The target is a hydrolase from an unclassified Rhizobium.

Target sequence: MIHFTADTHFGDPRVLRLDRRPFSSTAEHDAALVRSWNETVGPSDEVWHLGDVMSANAGDCTVLLSKLHGRKHLIIGNNDPPTTTSSSAWESVQHYAEIRHDGHHLVLCHYAFRTWNHMGRKSINLHGHSHGRLKPYPRQFDVGVDARGLRPVTLASILGQ

Starting minibinder sequence: MKKYYTYEEAMKLVKEKAEEPPTIMEAEKPEGLVMVVIKAKIDGKERTFVYDREKDKFRLVSE

The two are predicted to dock like this:
């Protein structure tokens, strides 16, 4: 099973205020996001994290990833420093990817594209960065935790299937 | 082909060698372009150039 997420911002106090996440501390926030991830993602599942994983000051990325279920791929976001991107616990690390899943062509980037590859052939742009604030556009979906109930999501869930 | 290209190098290569019109995907914020991906058919193969913001260069990624 493949899941998508973005903008977890582990250890980042800014998201508690700016995105109004309902926690009183980063410790409470991070524990809740680990729980919701592991309740959603099975141990042998696959996760595409579309960027902005954690604060540079939030500790060791490899240790964090060891607490999270699944094989993990990173699409690099604007707040992903080398201490995050260099972890050997990622299955792959890139700024951009295209995958086929459940009969759909998916274009993966931290940012929402204005137009994207195979858009006229019903390809789907999955992104983060917007924290649930971007105006909806057909076949373009924010998979960030602020848009998705603070948990990873499947494509079927995104499409209402 | 090289692993990294400046913006000008990538655009020149694509302009001179693309066998079909390239696909250019852009994400922009008020402060400018934050991501660019160029897909172009060069030497019979689909080539993908992805902007690496830290290097301020395009990385050629494998087909």
């Amino acid at each position: 099973m493949i899941h998508f997420t973005a903008d977890t911002h582990f250890g980042d106090p800014r998201v508690l205020r700016l995105d109004r996440r309902p926690f009183s501390s980063t410790a409470e926030h991070d524990a809740a996001l680990v729980r919701s991830w592991n309740e959603t993602v099975g141990p042998s599942d696959e996760v595409w994290h579309l960027g902005d994983v954690m604060s540079a000051n939030a500790g060791d990325c490899t240790v964090l990833l060891s607490k999270l279920h699944g094989r993990k791929h990173l699409i690099i976001g604007n707040n992903d420093p080398p201490t995050t991107t260099s972890s050997s616990a990622w299955e792959s690390v890139q700024h951009y990817a295209e995958i086929r899943h459940d009969g759909h062509h998916l274009v993966l980037c931290h940012y929402a594209f204005r137009t994207w590859n195979h858009m006229g052939r019903k390809s789907i742009n999955l992104h983060g960065h917007s924290h649930g604030r971007l105006k909806p556009y057909p076949r373009q979906f924010d998979v960030g935790v602020d848009a998705r109930g603070l948990r990873p999501v499947t494509l079927a869930s995104i499409l209402g299937q | 082909m090289k692993k990294y290209y400046t913006y000008e190098e990538a655009m020149k290569l694509v302009k001179e060698k693309a066998e079909e019109p390239p696909t250019i995907m852009e994400a922009e914020k008020p402060e400018g372009l934050v991501m660019v991906v160029i897909k172009a058919k060069i030497d019979g193969k689909e080539r993908t150039f992805v902007y690496d913001r830290e290097k301020d260069k395009f990385r050629l990624v494998s087909e």

All structures and binding outcomes described here come from computation, and none has been measured.

The first variant is K39Q, and predicted affinity decreases. In the starting design, Lys39 on the binder's second strand forms a salt bridge with the target's Glu98 and rests against its Asn117. Glutamine can hydrogen bond but has no positive charge, so the missing ion pair is a likely cause, although the variant cannot be placed on the target reliably. The starting design remains the current lead.

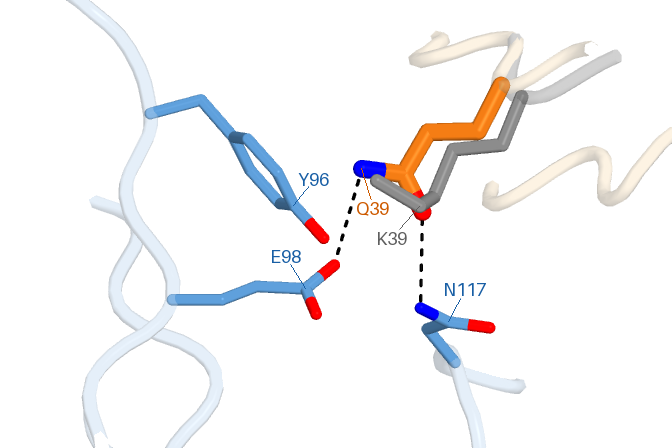
K39Q near target Tyr96, Glu98 and Asn117, with the old side chain in gray, the new one in orange and the target's residues in blue. Dashes in these pictures mark polar contacts in a single prediction; the text counts only contacts that most of the models share.

T23I is predicted to be deleterious. Thr23, on the binder's first strand, only grazes the target's Asn117, and the larger, nonpolar isoleucine does the same. The contacts do not explain the decline, and threonine stays.

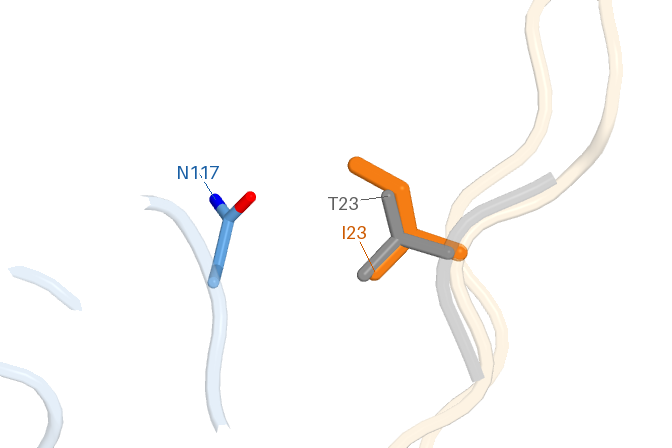
T23I beside target Asn117.

A27V + K29D + S62T is expected to reduce affinity sharply. On the binder's first strand, Ala27 sits against the target's Tyr111 and Phe113, and Lys29 against its His129, while the binder's Ser62 is in a loop with no stable contact. The variant has no dependable binding arrangement. A branched valine might crowd the two aromatic rings, but three simultaneous substitutions leave the cause open. None is kept.

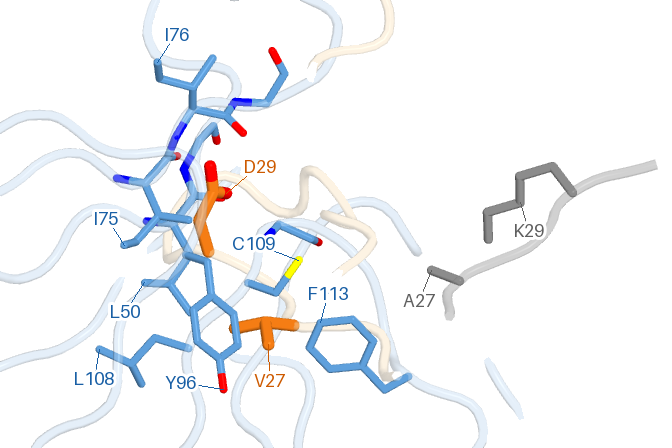
A27V and K29D laid onto the earlier design's pose, with target residues including Tyr96, Cys109, His110 and Phe113.

With K29D alone, predicted affinity increases. The binder's long lysine lies against the target's His129, whereas the short aspartate only brushes it. Since contact shrinks, the benefit may come from charge: an acid could be more welcome near His129 and the target's Arg114. The result also directs suspicion in the previous variant toward A27V or S62T. This design becomes the current lead.

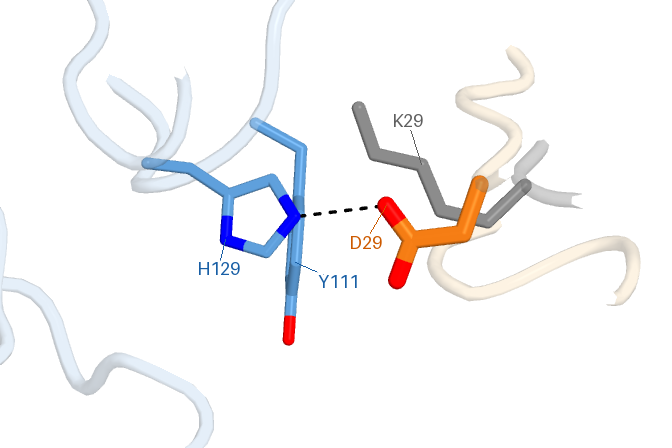
K29D with target Tyr111 and His129.

R53E is predicted to be neutral. Arg53, in a binder loop, hydrogen bonds to the target's Tyr111, and glutamate makes no lasting contact. That bond apparently contributes little overall, as is common for polar contacts that compete with water. The current lead retains arginine.

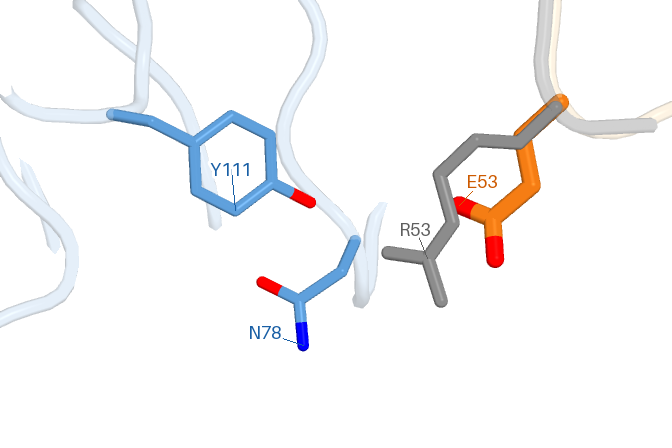
R53E near target Asn78 and Tyr111.

Predicted affinity is essentially unchanged by M35Q. Met35, on the binder's second strand, lies against the target's Cys109, Tyr111 and Phe113. Glutamine reaches the same residues, and the binder's Thr48 settles onto the target's Tyr96. Both side chains are flexible and similar in length, which suggests that fit matters more here than strict hydrophobicity. Methionine is retained.

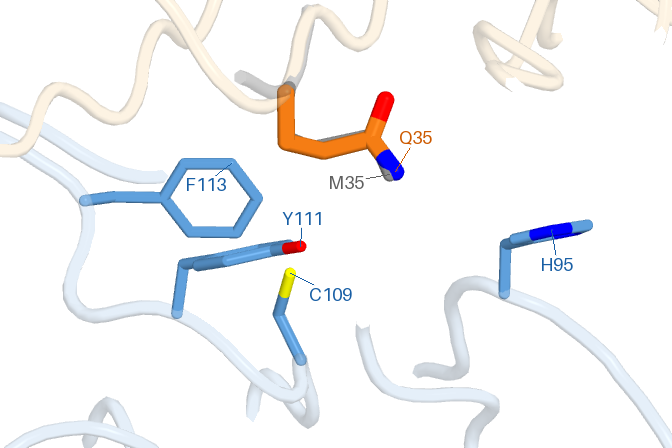
M35Q among target His95, Cys109, Tyr111 and Phe113.

For M25L + E28T + M35F, predicted affinity is much lower. The binder's Met25 spans the target's Tyr96, Phe113, Trp116 and Asn117, its Glu28 pairs with the target's Arg114, and its Met35 lies against Cys109, Tyr111 and Phe113. The variant replaces flexible methionines with a branched chain and a rigid ring, and it removes the acid. Any of these could spoil the fit, and no trustworthy complex emerges to tell them apart. The current lead stands.

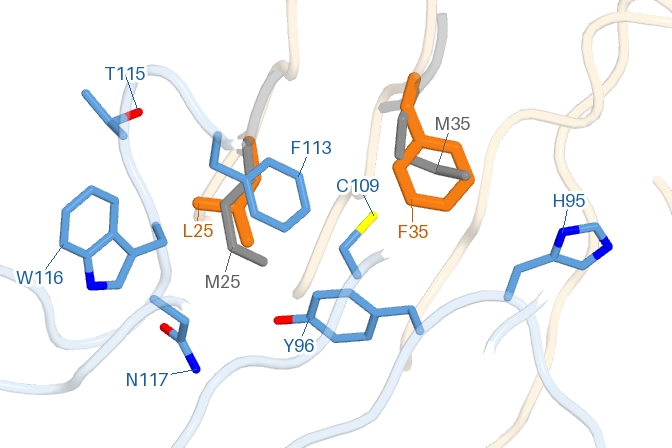
M25L and M35F with target residues including Tyr96, Cys109, Phe113 and Trp116.

A27V + T48V + D52S is predicted to be strongly deleterious. Thr48 and Asp52, on the binder's third strand, make only glancing contact with the target's Tyr96 and His95, respectively, whereas the binder's Ala27 fits against Tyr111 and Phe113. The variant's placement is uncertain, and it is dropped. A27V has now appeared in two steep declines, consistent with a tight space at this position, though it has not been tested alone.

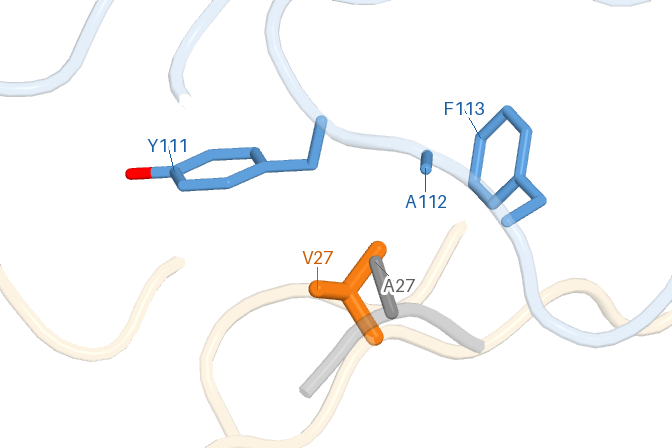
A27V next to target Tyr111, Ala112 and Phe113.

Predicted affinity decreases steeply with I24N + E26R + A27R. All three lie on the binder's first strand, where Ile24 skims the target's Thr115, Glu26 makes a backbone hydrogen bond with its Arg114, and Ala27 meets its Tyr111 and Phe113. No convincing complex is found. Plausibly, the arginines bring positive charge too near the target's Arg114, or the one at position 27 is too bulky. The substitutions are discarded.

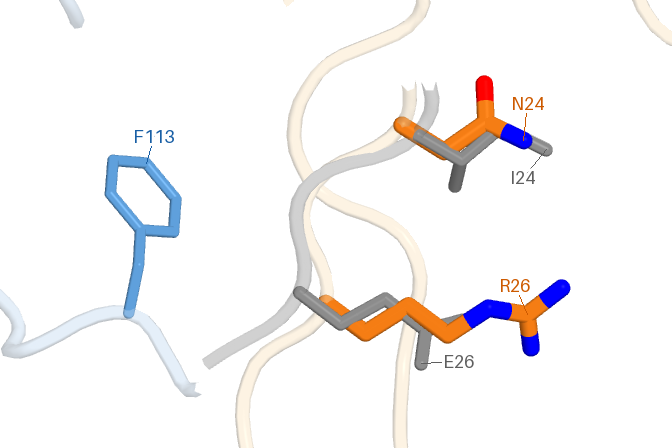
E26R and I24N laid onto the earlier design's pose, with target Phe113.

T23V + L33I is expected to enhance affinity. The binder's Val23 nestles against the target's Asn117, which threonine only grazed. Position 33, on the binder's second strand, has no stable target contact with either side chain, though isoleucine generally favors strands. Valine keeps threonine's size while dropping its hydroxyl, so it may fit where the larger isoleucine of T23I did not help. The credit cannot be divided, and both substitutions enter the current lead.

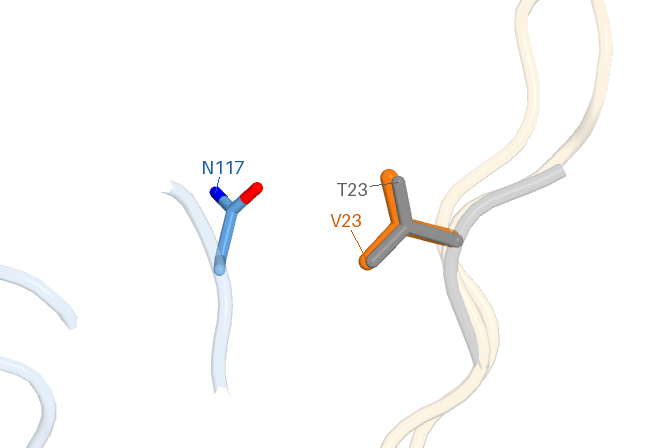
T23V beside target Asn117.

E26Y + V37A leads to a large decrease in predicted affinity. In the current lead, the binder's Glu26 holds the target's Arg114 through both a backbone hydrogen bond and a salt bridge, and its Val37 lies against the target's Tyr96 and Phe113. Tyrosine removes the charge, and alanine would leave the rings less covered. Either could matter, but the variant's position on the target is unresolved. Neither substitution is adopted.

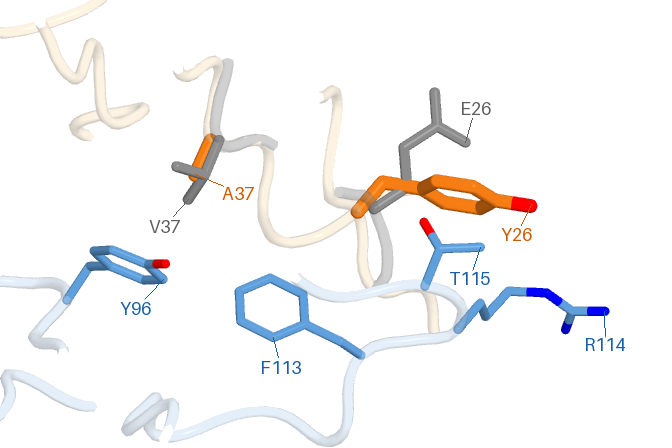
E26Y and V37A with target Tyr96, Phe113, Arg114 and Thr115.

Predicted affinity is also far lower for E26D + K39R + T48L. The binder's Asp26 preserves the backbone bond and salt bridge to the target's Arg114, and its Leu48 meets the target's Tyr96 as threonine did. The binder's Arg39 still pairs with the target's Glu98 but loses lysine's contact with Asn117. So small a difference hardly explains so large a decline, and it shows that keeping the same partners need not preserve predicted affinity. The current lead is unchanged.

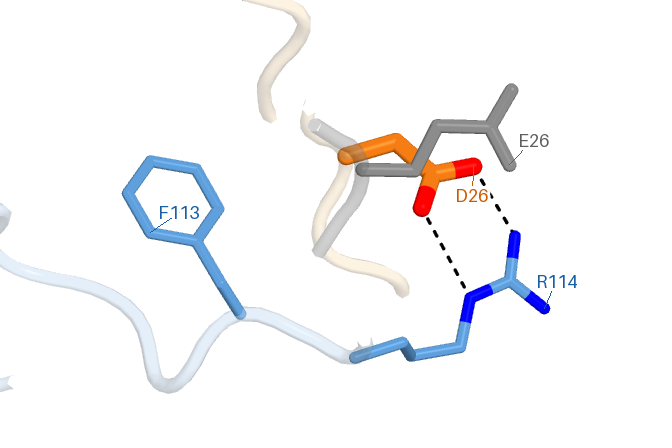
E26D with target Phe113 and Arg114.

E28D + K57L + V61I leaves predicted affinity about the same. In the current lead, the binder's Glu28 only brushes the target's Ala112 and Arg114. Aspartate forms a salt bridge with Arg114, but a hydrogen bond between the binder's Asp29 and the target's His129 disappears, perhaps cancelling the gain. Binder positions 57, on the fourth strand, and 61, in a loop, have no steady contact before or after. The variant is not carried forward.

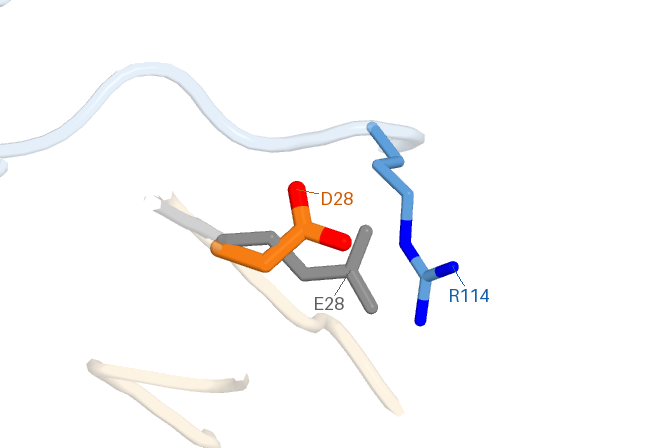
E28D with target Arg114.

V14A + I38L is predicted to be neutral. Position 14 is in the binder's helix and position 38 in its second strand, and neither engages the target in either form. The fold appears to tolerate these modest nonpolar changes, and the current lead stays as it is.

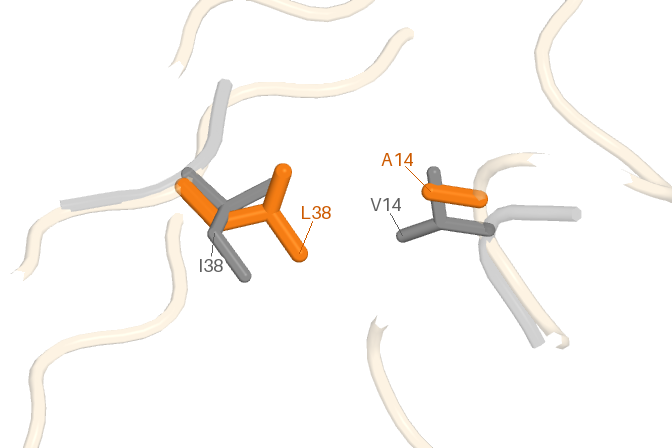
V14A and I38L, with no target residue close enough to be drawn.

On its own, E28D has no appreciable effect on predicted affinity. Again the binder's Asp28 gains a salt bridge to the target's Arg114 while its Asp29 loses the hydrogen bond to the target's His129. This isolates the exchange to E28D and suggests that the two interactions are of similar value. Glu28 remains for now.

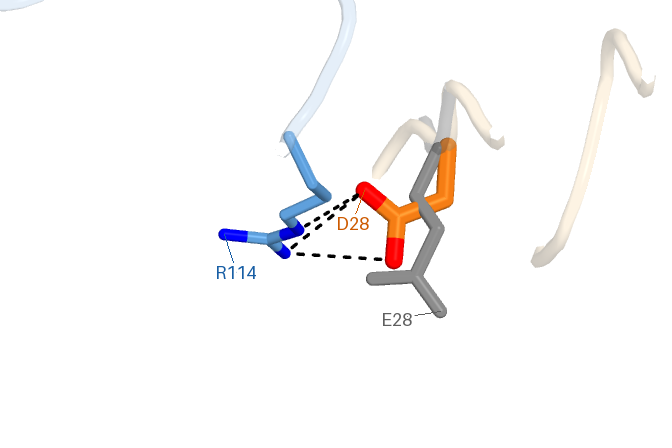
E28D as a single substitution, beside target Arg114.

With Y4E + E28D + D52E, predicted affinity is higher. The binder's Asp28 pairs with the target's Arg114, and its Glu52, one methylene longer than aspartate, lies against the target's His95 instead of skimming it. Elsewhere in the binder, Glu54 gains a hydrogen bond to His95 and Met35 gains contact with the target's Cys109, while Val23 leaves the target's Asn117. Position 4, in a binder loop, makes no steady contact either way.

Because E28D alone is neutral, better engagement of His95 is an attractive explanation, although the added negative charge of Y4E or the combination could contribute. All three substitutions pass into the current lead.

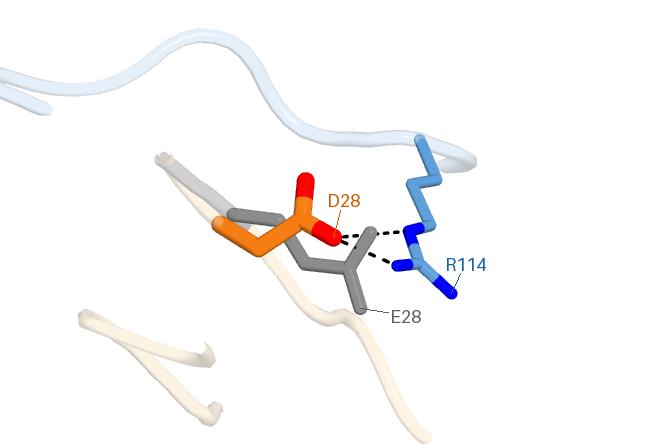
E28D, from the variant that also carries Y4E and D52E, with target Arg114.

A18N + D28E is expected to reduce affinity. Position 18, in a binder loop, stays clear of the target. The restored Glu28 keeps the salt bridge to the target's Arg114 and also lies against it, but other contacts shift. The binder's Met35 trades the target's Phe113 for His95, its Val50 leaves Tyr96, and its Glu54 loses the bond to His95, while its Val23 regains Asn117. The lost aromatic packing may outweigh the gains, though neither substitution can be singled out. Ala18 and Asp28 stay.

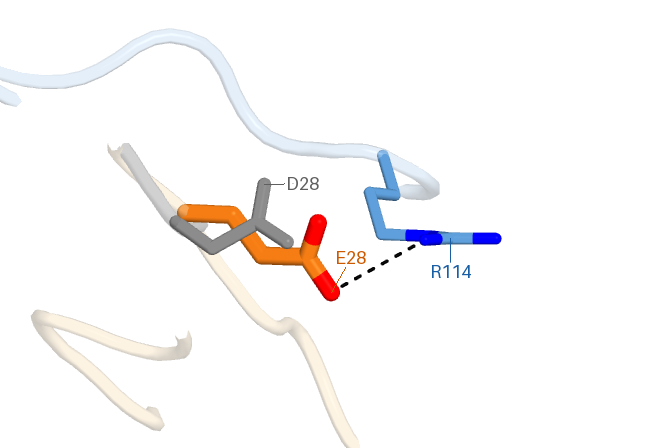
D28E with target Arg114.

Predicted affinity holds steady with V61I. This binder loop position has no lasting contact with the target as valine or isoleucine, so the extra carbon presumably has little to act on. Valine is kept.

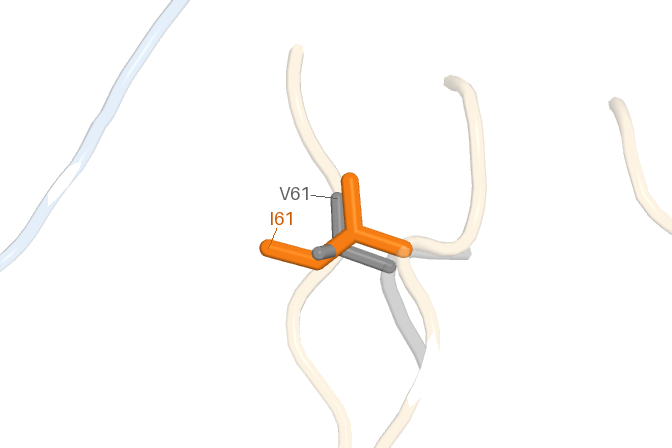
V61I, with no target residue near enough to be shown.

Y5V + A10M + T48I is predicted to be deleterious. Binder positions 5 and 10, in a loop and the helix, have no stable target contact, and Ile48 meets the target's Tyr96 as threonine did. The binder gains contacts from Val23 to the target's Asn117 and from Asp28 to its Arg114, along with a hydrogen bond from Arg59 to its His95. However, the binder's Met35 leaves the target's Phe113, Val50 leaves Tyr96, and Lys39 leaves Asn117. As with A18N + D28E, reduced coverage of the two rings accompanies the decline and may underlie it. The variant is not adopted.

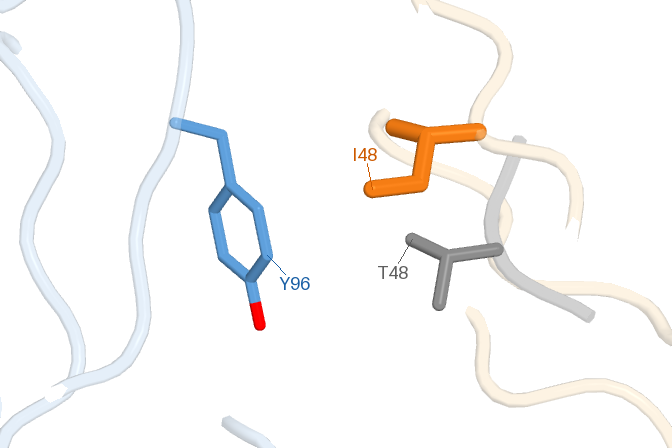
T48I against target Tyr96.

The best design overall carries Y4E + T23V + E28D + K29D + L33I + D52E. Its predicted affinity is much higher than that of the starting design, and its interface is modelled with confidence.

Final sequence: MKKEYTYEEAMKLVKEKAEEPPVIMEADDPEGIVMVVIKAKIDGKERTFVYEREKDKFRLVSE

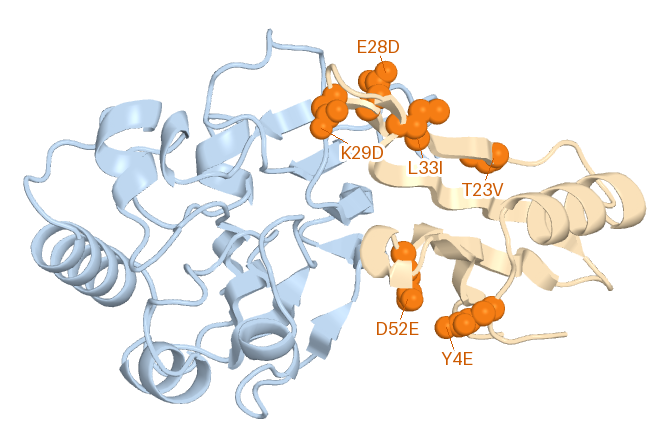
The whole final complex, with the target in pale blue, the binder in pale orange and the side chains that differ from the start as orange spheres.

The predictions favor a binder whose strands cover the target's aromatic patch of Tyr96, Tyr111, Phe113 and Trp116 with closely fitting side chains. The binder's Met25, Ala27, Val34, Met35, Val37, Thr48 and Val50 carry this packing. The evidence points to a small residue at 27 and a flexible one at 35, where glutamine also serves. Variants that enlarge Ala27, shrink Val37, replace both methionines or make Thr48 nonpolar all have lower predicted affinity, though each contains other substitutions.

Around this patch, the predictions favor lysine at binder position 39 for the target's Glu98, and acids at 26, 28 and 29 on the side of the target's Arg114 and His129, with the backbone of Glu26 bonded to Arg114. The binder's Glu52 and Glu54 engage the target's His95. The clearest single-substitution lessons are to prefer aspartate to lysine at 29 and to avoid glutamine at 39 and isoleucine at 23. More broadly, the predictions argue against giving up packing on the target's Tyr96 and Phe113 in return for extra contacts at the rim.